The starting design was a 64-residue minibinder whose two helices lay against strands and an adjoining loop of Blc, a bacterial outer membrane lipoprotein. Nothing was measured experimentally; all structures and binding effects were computational predictions.

Blc target: MRLRYWLTRATALLGVFLLNGCTQVPEGVTPVSPFQLQSYLGRWYEVARLDHSFEKGLTEVTATYSRREDGGVKVINRGWNNEKNKWKEAIGKAYFLGSENVGSLKVSFFGPFYGGYHIAKLDSDYQMALIVGPSKDYAWILSRQKHPTQTQCDVYFKAAQQLGINQEQWIQVQPCR

Starting binder: DDEDEEEQLEFIIEWLTKIITALREMRRSGKYSPEEIIEAAEEMLESFIEQFEHFLKQQEEENQ

The predicted pose of the binder on its target:
């Protein structure tokens, strides 16, 4: 079929650009640099989030990142749905918006529709991260440890407050020690 | 197994509904050619297949 042939050879990337959502870095956010993807791969626990319909009511939330064959990042978001007594998983794909040395990506869970994923703060040992999405209304604090110390959490809540995200806005998914 | 098949059907219906809704909105907007809408449909279907394959693996692991 002419259309399938054309899509596979010439126009697939163009279609993605035409349908991109809010992927620009929000005002006041500076994505981390240098960034080493290899050190960021694997499982992260969601310590806190600004809540939205796609995560509302979910507990035990994790995000797991691995390499795709096409050079992108595979995303597996997993959370427990207490109302249904079932795990909810979503599979996504992410790509760097610029250099791989800058922690600024776009993520899609549905066809050509992407949202921004900007790492606003990251430990030098890759233990905790502050992520900002398409706007400052979308943010997450991630940790390699399920229960980071209160001191570690407070560093990240303070960093978010400097971006205008007050501590009372957060839904705490994992208690800090 | 009847519960597993019901969950599979619900998953399929939810995803196909989302795809149809997105395609109708793209056409209604007037911003896209038919060719561009078909390209988007192919990408949405690829997402659906990947999500469904993962969902099936999760069901299989839960039955282990």
């Amino acid at each position: 079929m002419r259309l399938r042939y054309w899509l596979t050879r010439a126009t697939a990337l163009l279609g993605v650009f035409l349908l991109n959502g809010c992927t620009q870095v929000p005002e006041g956010v500076t994505p981390v640099s240098p960034f080493q993807l290899q050190s960021y791969l694997g499982r992260w626990y969601e310590v806190a989030r600004l809540d939205h319909s796609f995560e509302k009511g979910l507990t035990e939330v994790t995000a797991t990142y691995s390499r795709r064959e096409d050079g992108g990042v595979k995303v597996i978001n997993r959370g427990w749905n207490n109302e249904k007594n079932k795990w909810k998983e979503a599979i996504g794909k992410a790509y760097f918006l610029g250099s791989e040395n800058v922690g600024s990506l776009k993520v899609s869970f549905f066809g050509p529709f992407y949202g921004g994923y900007h790492i606003a703060k990251l430990d030098s040992d890759y233990q905790m991260a502050l992520i900002v999405g398409p706007s400052k209304d979308y943010a997450w604090i991630l940790s390699r440890q399920k229960h980071p110390t209160q001191t570690q959490c407070d560093v990240y809540f303070k960093a978010a407050q400097q971006l205008g995200i007050n501590q009372e806005q957060w839904i705490q998914v994992q208690p800090c020690r | 197994d009847d519960e597993d098949e019901e969950e599979q059907l619900e998953f399929i219906i939810e995803w196909l509904t989302k795809i149809i809704t997105a395609l109708r909105e793209m056409r209604r907007s007037g911003k896209y050619s038919p060719e561009e809408i078909i390209e988007a449909a192919e990408e949405m279907l690829e997402s659906f297949i990947e999500q469904f394959e993962h969902f099936l693996k999760q069901q299989e692991e839960e039955n282990q």

On the binder's first helix, Trp15, Lys18, Ile19 and Ala22 gathered around Blc Phe110, while Glu7 paired with Blc Lys86. On the second, Glu43, Met44 and Ser47 met the target loop from Phe110 to Phe113. Binder Glu50, Gln51, His54 and Gln58 followed the target strand carrying Glu89 to Ile91. Below, target residues are marked as such, and all others are the binder's.

The first design combined Glu39 to Val with Glu50 to Gly. Glu39 had no lasting partner, whereas Glu50 formed a salt bridge with Blc Arg68 and rested against Blc Ile91. In a word, the prediction was worse. The binder shifted, Val39 only grazed Blc, and Gly50 held no contact. Glycine probably cost both packing and helix stability.

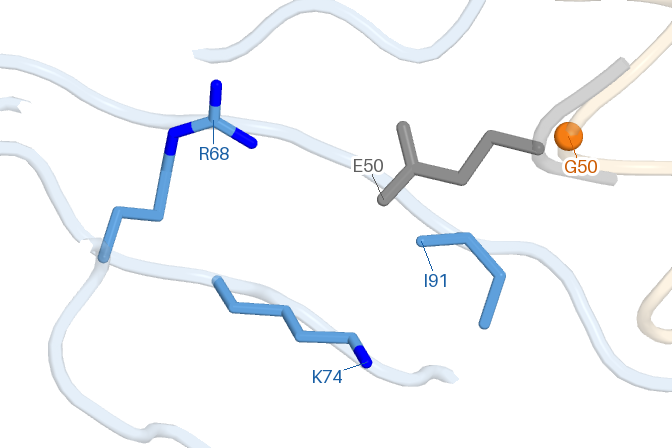
Glu50 to Gly near Blc Arg68, Lys74 and Ile91, with the old side chain gray, the new one orange and target residues blue. Dashes in these pictures mark polar contacts in a single prediction; the description keeps to bonds found in a majority of the models.

The next design made Glu7 to Val, Lys18 to Glu, Glu39 to Leu and Glu50 to Lys. Glu7 and Glu50 had paired with Blc Lys86 and Arg68, and Lys18 had leaned on Blc Phe110. Against the target, this variant was predicted to perform far worse than the running best. It could not be placed reliably, perhaps because both salt bridges were removed at once.

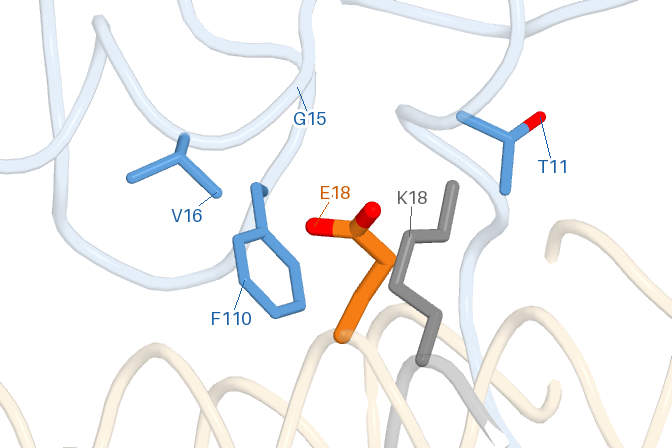
Lys18 to Glu, with Blc Thr11, Gly15, Val16 and Phe110.

Glu7 to Trp, Trp15 to Gln, Ile38 to Met and Gln51 to Glu came together. Ile38 had been free of the target, but Glu7 had met Blc Lys86, Trp15 had covered Blc Phe110, and Gln51 had hydrogen-bonded to the backbone of Blc Ile91. Where these mutations were made, predicted affinity fell steeply. No dependable binding mode emerged. Lost aromatic packing may have contributed, as may glutamate's inability to donate a hydrogen bond.

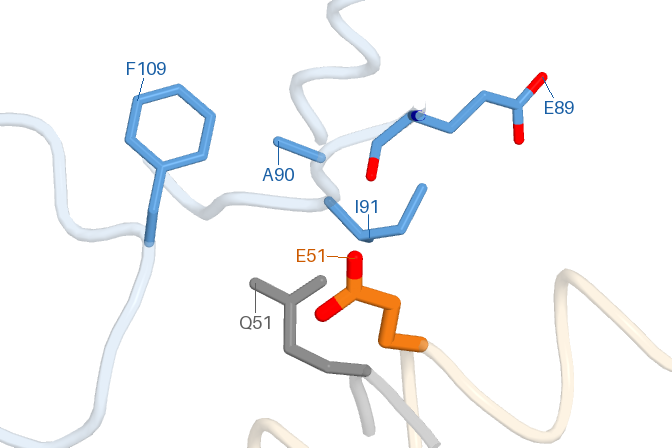
Gln51 to Glu, with Blc Glu89, Ala90, Ile91 and Phe109.

Another design carried Glu3 to Asp, Trp15 to Pro, Lys18 to Arg and His54 to Ala. Trp15 and Lys18 had flanked Blc Phe110, and His54 had touched Blc Ile76, Glu89 and Ile91. After these mutations, the binder was expected to bind far more loosely. Its placement was uncertain. Proline was a plausible culprit, since it breaks a helix's backbone hydrogen bonding.

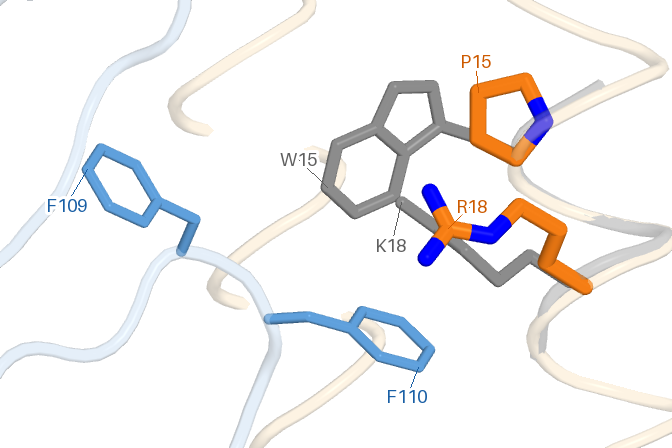
Lys18 to Arg and Trp15 to Pro, overlaid on the earlier pose beside Blc Phe109 and Phe110.

Glu36 to Tyr, Ile38 to Tyr, Ala40 to Phe and Ser47 to Trp followed. Ala40 had brushed Blc Pro112, while Ser47 had sat against Blc Phe110 and hydrogen-bonded to the backbone of Blc Gly111. Computed affinity decreased sharply relative to the running best. The complex was left unresolved; large rings at positions 40 and 47 may have crowded the target loop.

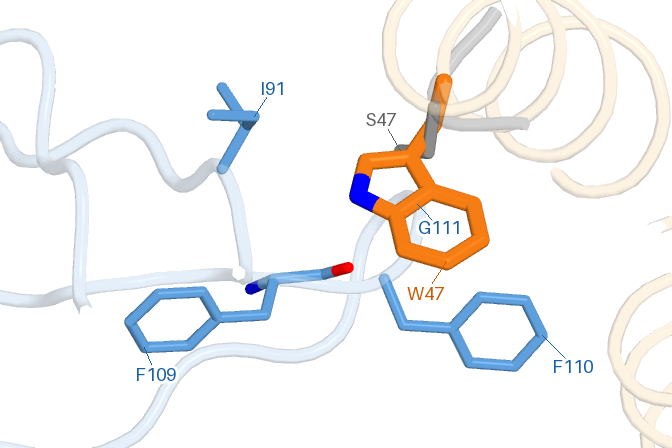
Ser47 to Trp, overlaid on the earlier pose with Blc Ile91, Phe109, Phe110 and Gly111.

Trp15 to Met and Ala22 to Glu were joined by Glu35 to Gln and Glu36 to Lys. Only the first two positions had touched the target, both at its Phe110. The predicted result, in a word, was worse. In a shifted pose, Met15 still reached that ring but Glu22 did not, suggesting that a smaller side chain and a new charge made a poorer hydrophobic pocket.

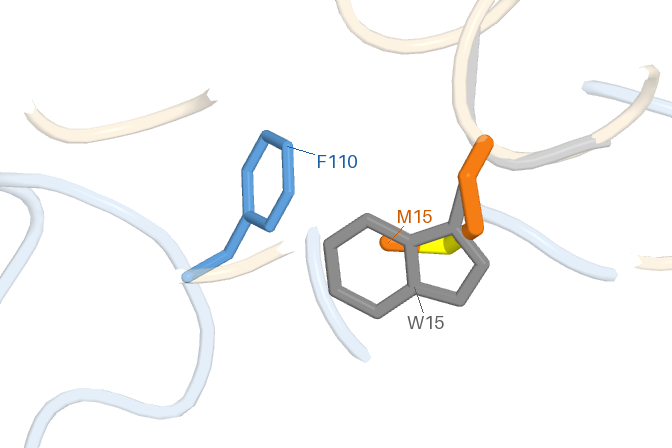
Trp15 to Met beside Blc Phe110, with the old binder overlaid on the new pose.

The next design made Glu42 to Met, Glu43 to Arg, Ser47 to Gln and His54 to Gly. Glu43 and Ser47 had met the target loop around Gly111, and His54 had hydrogen-bonded to Blc Glu89. Against Blc, its modelled performance was far below the running best. No trustworthy arrangement was found. Longer side chains may have fitted the loop poorly, and glycine may have loosened the helix.

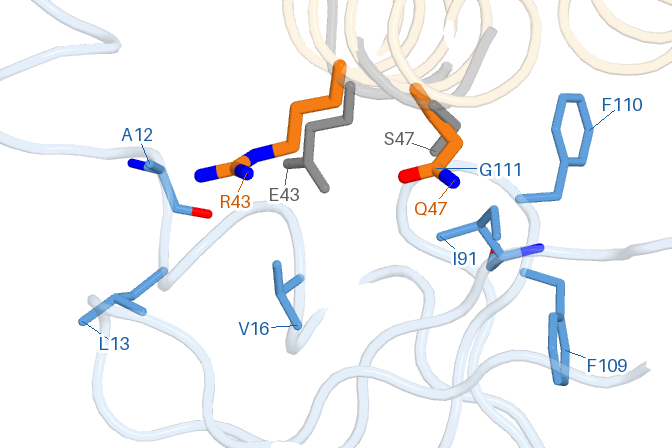
Glu43 to Arg and Ser47 to Gln, overlaid on the earlier pose with Blc Ala12, Leu13, Val16, Ile91, Phe109, Phe110 and Gly111.

Glu3 to Tyr was paired with Glu7 to Arg. Glu3 had no regular contact, while Glu7 had its salt bridge to Blc Lys86. With this pair in place, predicted affinity dropped. Tyr3 found no partner, and Arg7 put a positive charge near that lysine. Repulsion probably contributed to a shift that took Glu50 off Blc Ile91 and Gln58 off Blc Glu89.

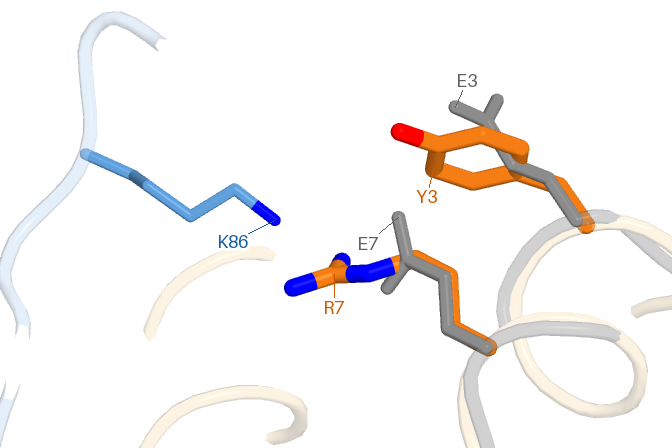
Glu7 to Arg and Glu3 to Tyr near Blc Lys86, with the old binder overlaid on the new pose.

Glu42 to Leu came with Gln51 to Leu. Only Gln51 had engaged the target, lying against its Ala90 and Ile91 and bonding to the latter's backbone. After the change, much looser binding was predicted, with no reliable placement. Leucine's side chain cannot hydrogen-bond, which suggested that this strand needed a polar partner.

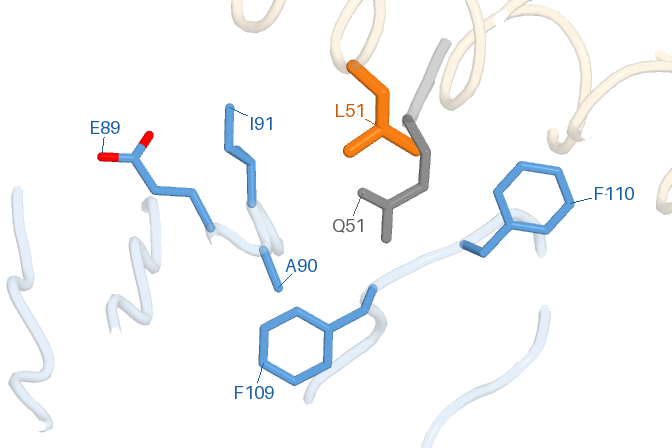
Gln51 to Leu, with Blc Glu89, Ala90, Ile91, Phe109 and Phe110.

Gln58 to Val and Glu62 to Asn altered the end of the second helix. Gln58 had touched Blc Glu89, and Glu62 had no stable partner. Computed affinity increased greatly, and this design became the running best. Val58 lay against Blc Trp87 and Glu89, while Asn62 met Blc Lys86 and Trp87 and hydrogen-bonded to the tryptophan's backbone.

As the binder shifted, Glu61 gained a salt bridge to Blc Arg78, Ala22 reached Blc Phe113, and Gln51 bonded to the backbone of Blc Phe109, although Glu50 lost its bridge to Blc Arg68. Together, the two mutations seemed to anchor more of the helix along the strand.

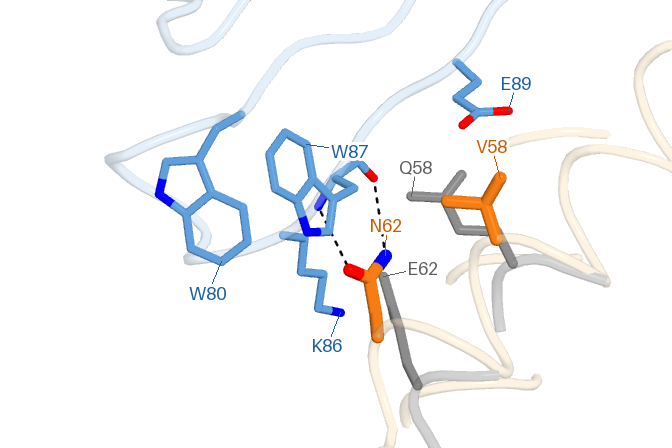
Gln58 to Val and Glu62 to Asn near Blc Trp80, Lys86, Trp87 and Glu89, with the old binder overlaid on the new pose.

On that background came Lys18 to Ile and Gln51 to Tyr. Lys18 had touched Blc Phe110, and Gln51 had bonded to the target backbone at Ile91 and Phe109. Put briefly, the prediction was far worse. Ile18 contacted Blc Ala10 and Phe110, and Tyr51 still touched Blc Ile91, but both hydrogen bonds vanished. The bulky ring may have displaced the binder, whose Ala22 left Blc Phe110 and Phe113.

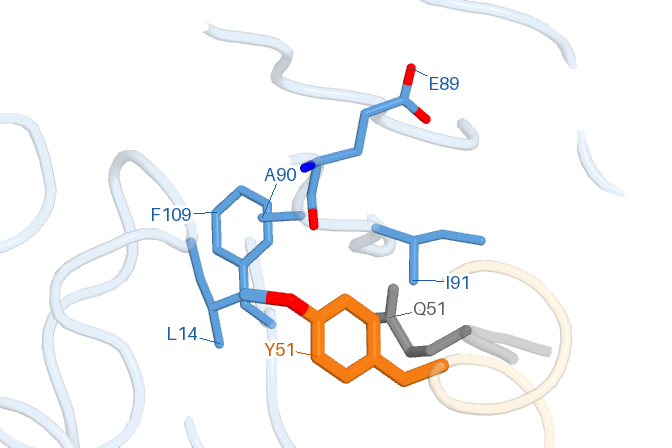
Gln51 to Tyr, with Blc Leu14, Glu89, Ala90, Ile91 and Phe109.

Another design combined Glu14 to Gly, Ser47 to Asp, Glu50 to Thr and Gln51 to Asn. Ser47 had met Blc Phe110 and Gly111, Glu50 and Gln51 had rested on Blc Ile91, and Glu14 had been unengaged. Against the target, it was predicted to outperform the running best, which it replaced.

Asp47 kept the backbone bond to Blc Gly111 and added a salt bridge to Blc Lys93, which Glu43 also reached in the adjusted pose. Thr50 and Asn51 stayed on Blc Ile91, with Asn51 keeping that backbone bond but not the one to Blc Phe109. Gly14 made no contact. The new charge pairing probably helped, though no mutation was tested alone.

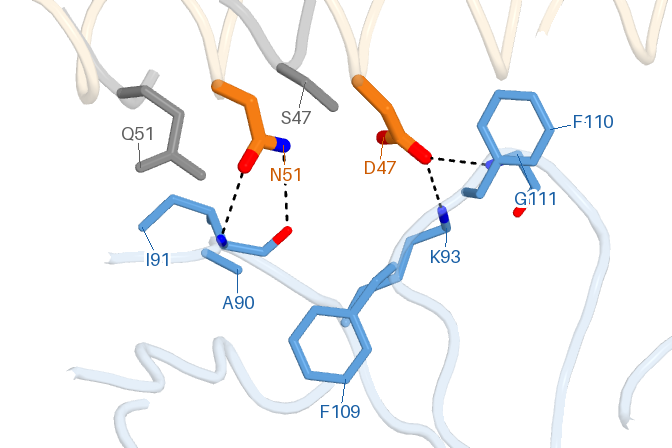
Ser47 to Asp and Gln51 to Asn, with Blc Ala90, Ile91, Lys93, Phe109, Phe110 and Gly111.

Glu3 to Asn, Glu10 to Asp, Asp47 to Ser and Asn62 to Ser were tried next. Glu3 had skimmed Blc Lys86, Glu10 had touched Blc Arg2, Asp47 had paired with Blc Lys93, and Asn62 had bonded to Blc Trp87. Where these were replaced, modelled affinity declined. Ser47 retained the bond to Blc Gly111 without the salt bridge, and the other three made no lasting contact. Weaker anchoring at positions 47 and 62 was a likely cause.

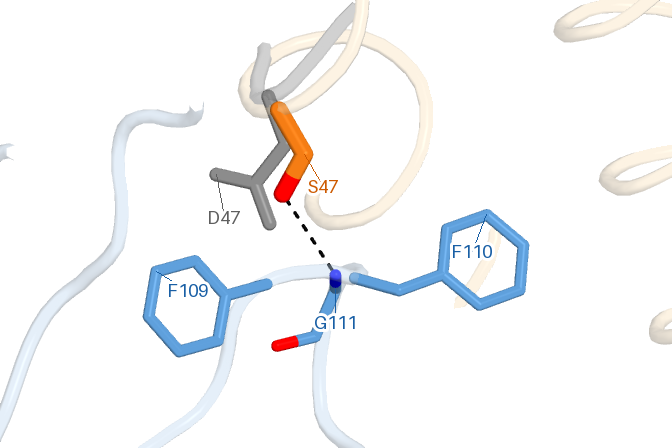
Asp47 to Ser near Blc Phe109, Phe110 and Gly111, with the old binder overlaid on the new pose.

Phe11 to His, Glu43 to Thr, Glu61 to Ile and Asn62 to Asp formed another design. Glu43 and Glu61 had bridged to Blc Lys93 and Arg78, and Asn62 had held the backbone of Blc Trp87. Afterward, the binder was expected to hold far more loosely. Thr43 touched only Blc Gly111, the other new residues had no partners, and Val58 lost its contacts too. The helix end had apparently come away without its polar anchors.

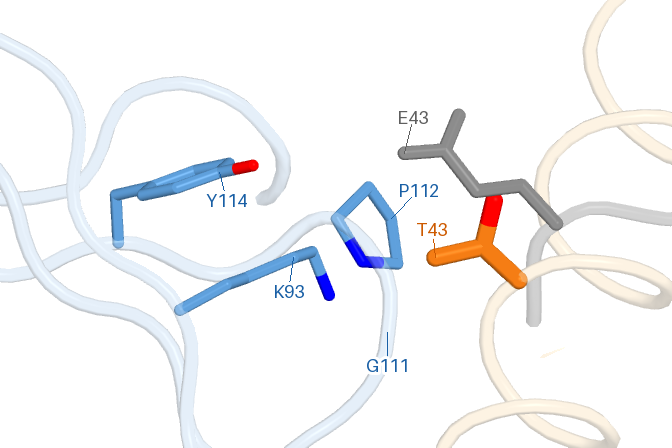
Glu43 to Thr, with Blc Lys93, Gly111, Pro112 and Tyr114.

The next design carried Glu3 to Lys, Glu43 to Phe, Asn51 to Pro and Glu61 to Trp. Glu3 had lain near Blc Lys86, Glu43 and Glu61 had paired with Blc Lys93 and Arg78, and Asn51 had bonded to Blc Ile91. Predicted affinity decreased greatly relative to the running best. No credible pose remained, plausibly because two salt bridges were removed while proline disrupted the main binding helix.

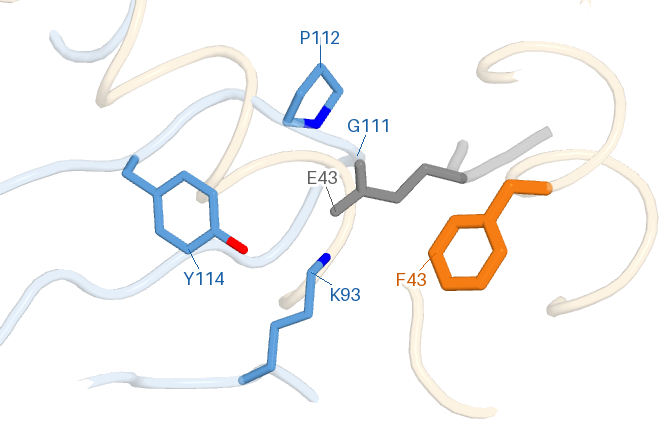
Glu43 to Phe, overlaid on the earlier pose with Blc Lys93, Gly111, Pro112 and Tyr114.

Glu25 to Ala, Glu53 to Lys, His54 to Ala and Lys57 to Arg were made together. Only His54 had engaged the target, bonding to its Glu89 and touching its Ile91. In a word, the prediction was better, and all four were kept. The pose shifted, with Ala54 still against Blc Ile91 and Arg57 forming a salt bridge to Blc Glu89; Ala25 and Lys53 stayed clear. That bridge may have more than repaid the lost histidine bond.

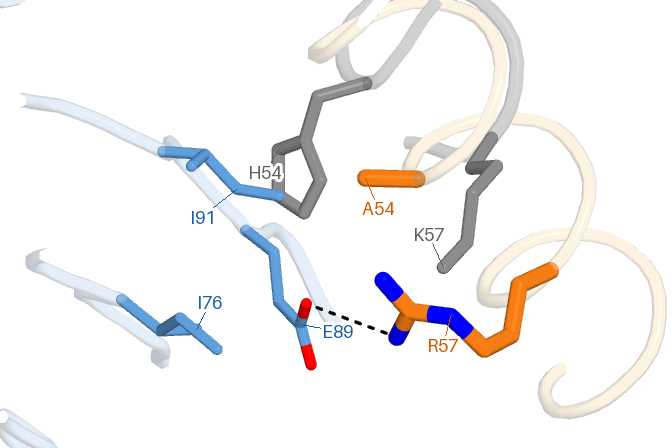
His54 to Ala and Lys57 to Arg, with Blc Ile76, Glu89 and Ile91.

This design was the overall best, predicted to bind far better than the start through a confidently modelled interface. Besides those four mutations, it inherited Gly14, Asp47, Thr50, Asn51, Val58 and Asn62.

Final binder: DDEDEEEQLEFIIGWLTKIITALRAMRRSGKYSPEEIIEAAEEMLEDFITNFKAFLRVQEENNQ

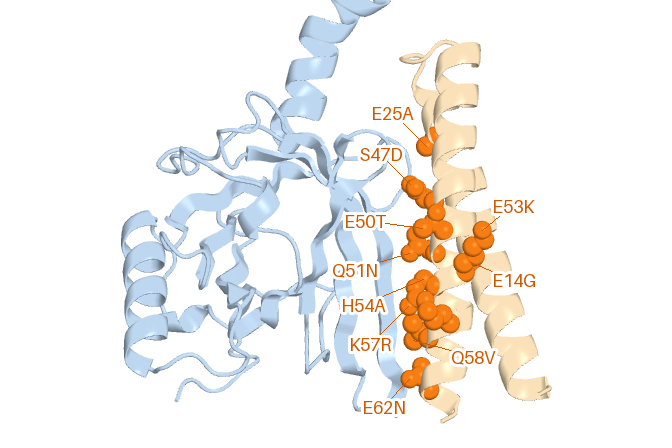
The whole final complex, with Blc pale blue, the binder pale orange and side chains that differ from the start as orange spheres.

The predictions favored a largely hydrophobic cradle for Blc Phe110, Pro112 and Phe113, built from binder Trp15, Lys18, Ile19, Ala22, Met26, Ala40 and Met44. Along the second helix, they favored short polar side chains that could bond to the target backbone: Asp47 to Blc Gly111, Asn51 to Blc Ile91 and Asn62 to Blc Trp87. Glutamine also served at position 51, and compact Thr50, Ala54 and Val58 fitted against the strand. Complementary charges completed the interface, with acids at binder positions 7, 47 and 61 facing Blc Lys86, Lys93 and Arg78, and Arg57 facing Blc Glu89.

Because every design changed several residues, individual contributions remained inferences. On that footing, the predictions argued against proline within either helix, a positive charge at position 7, a charge at 22, bulky residues at 47, losing the amide at 51 or 62, and removing the acids at 43 and 61.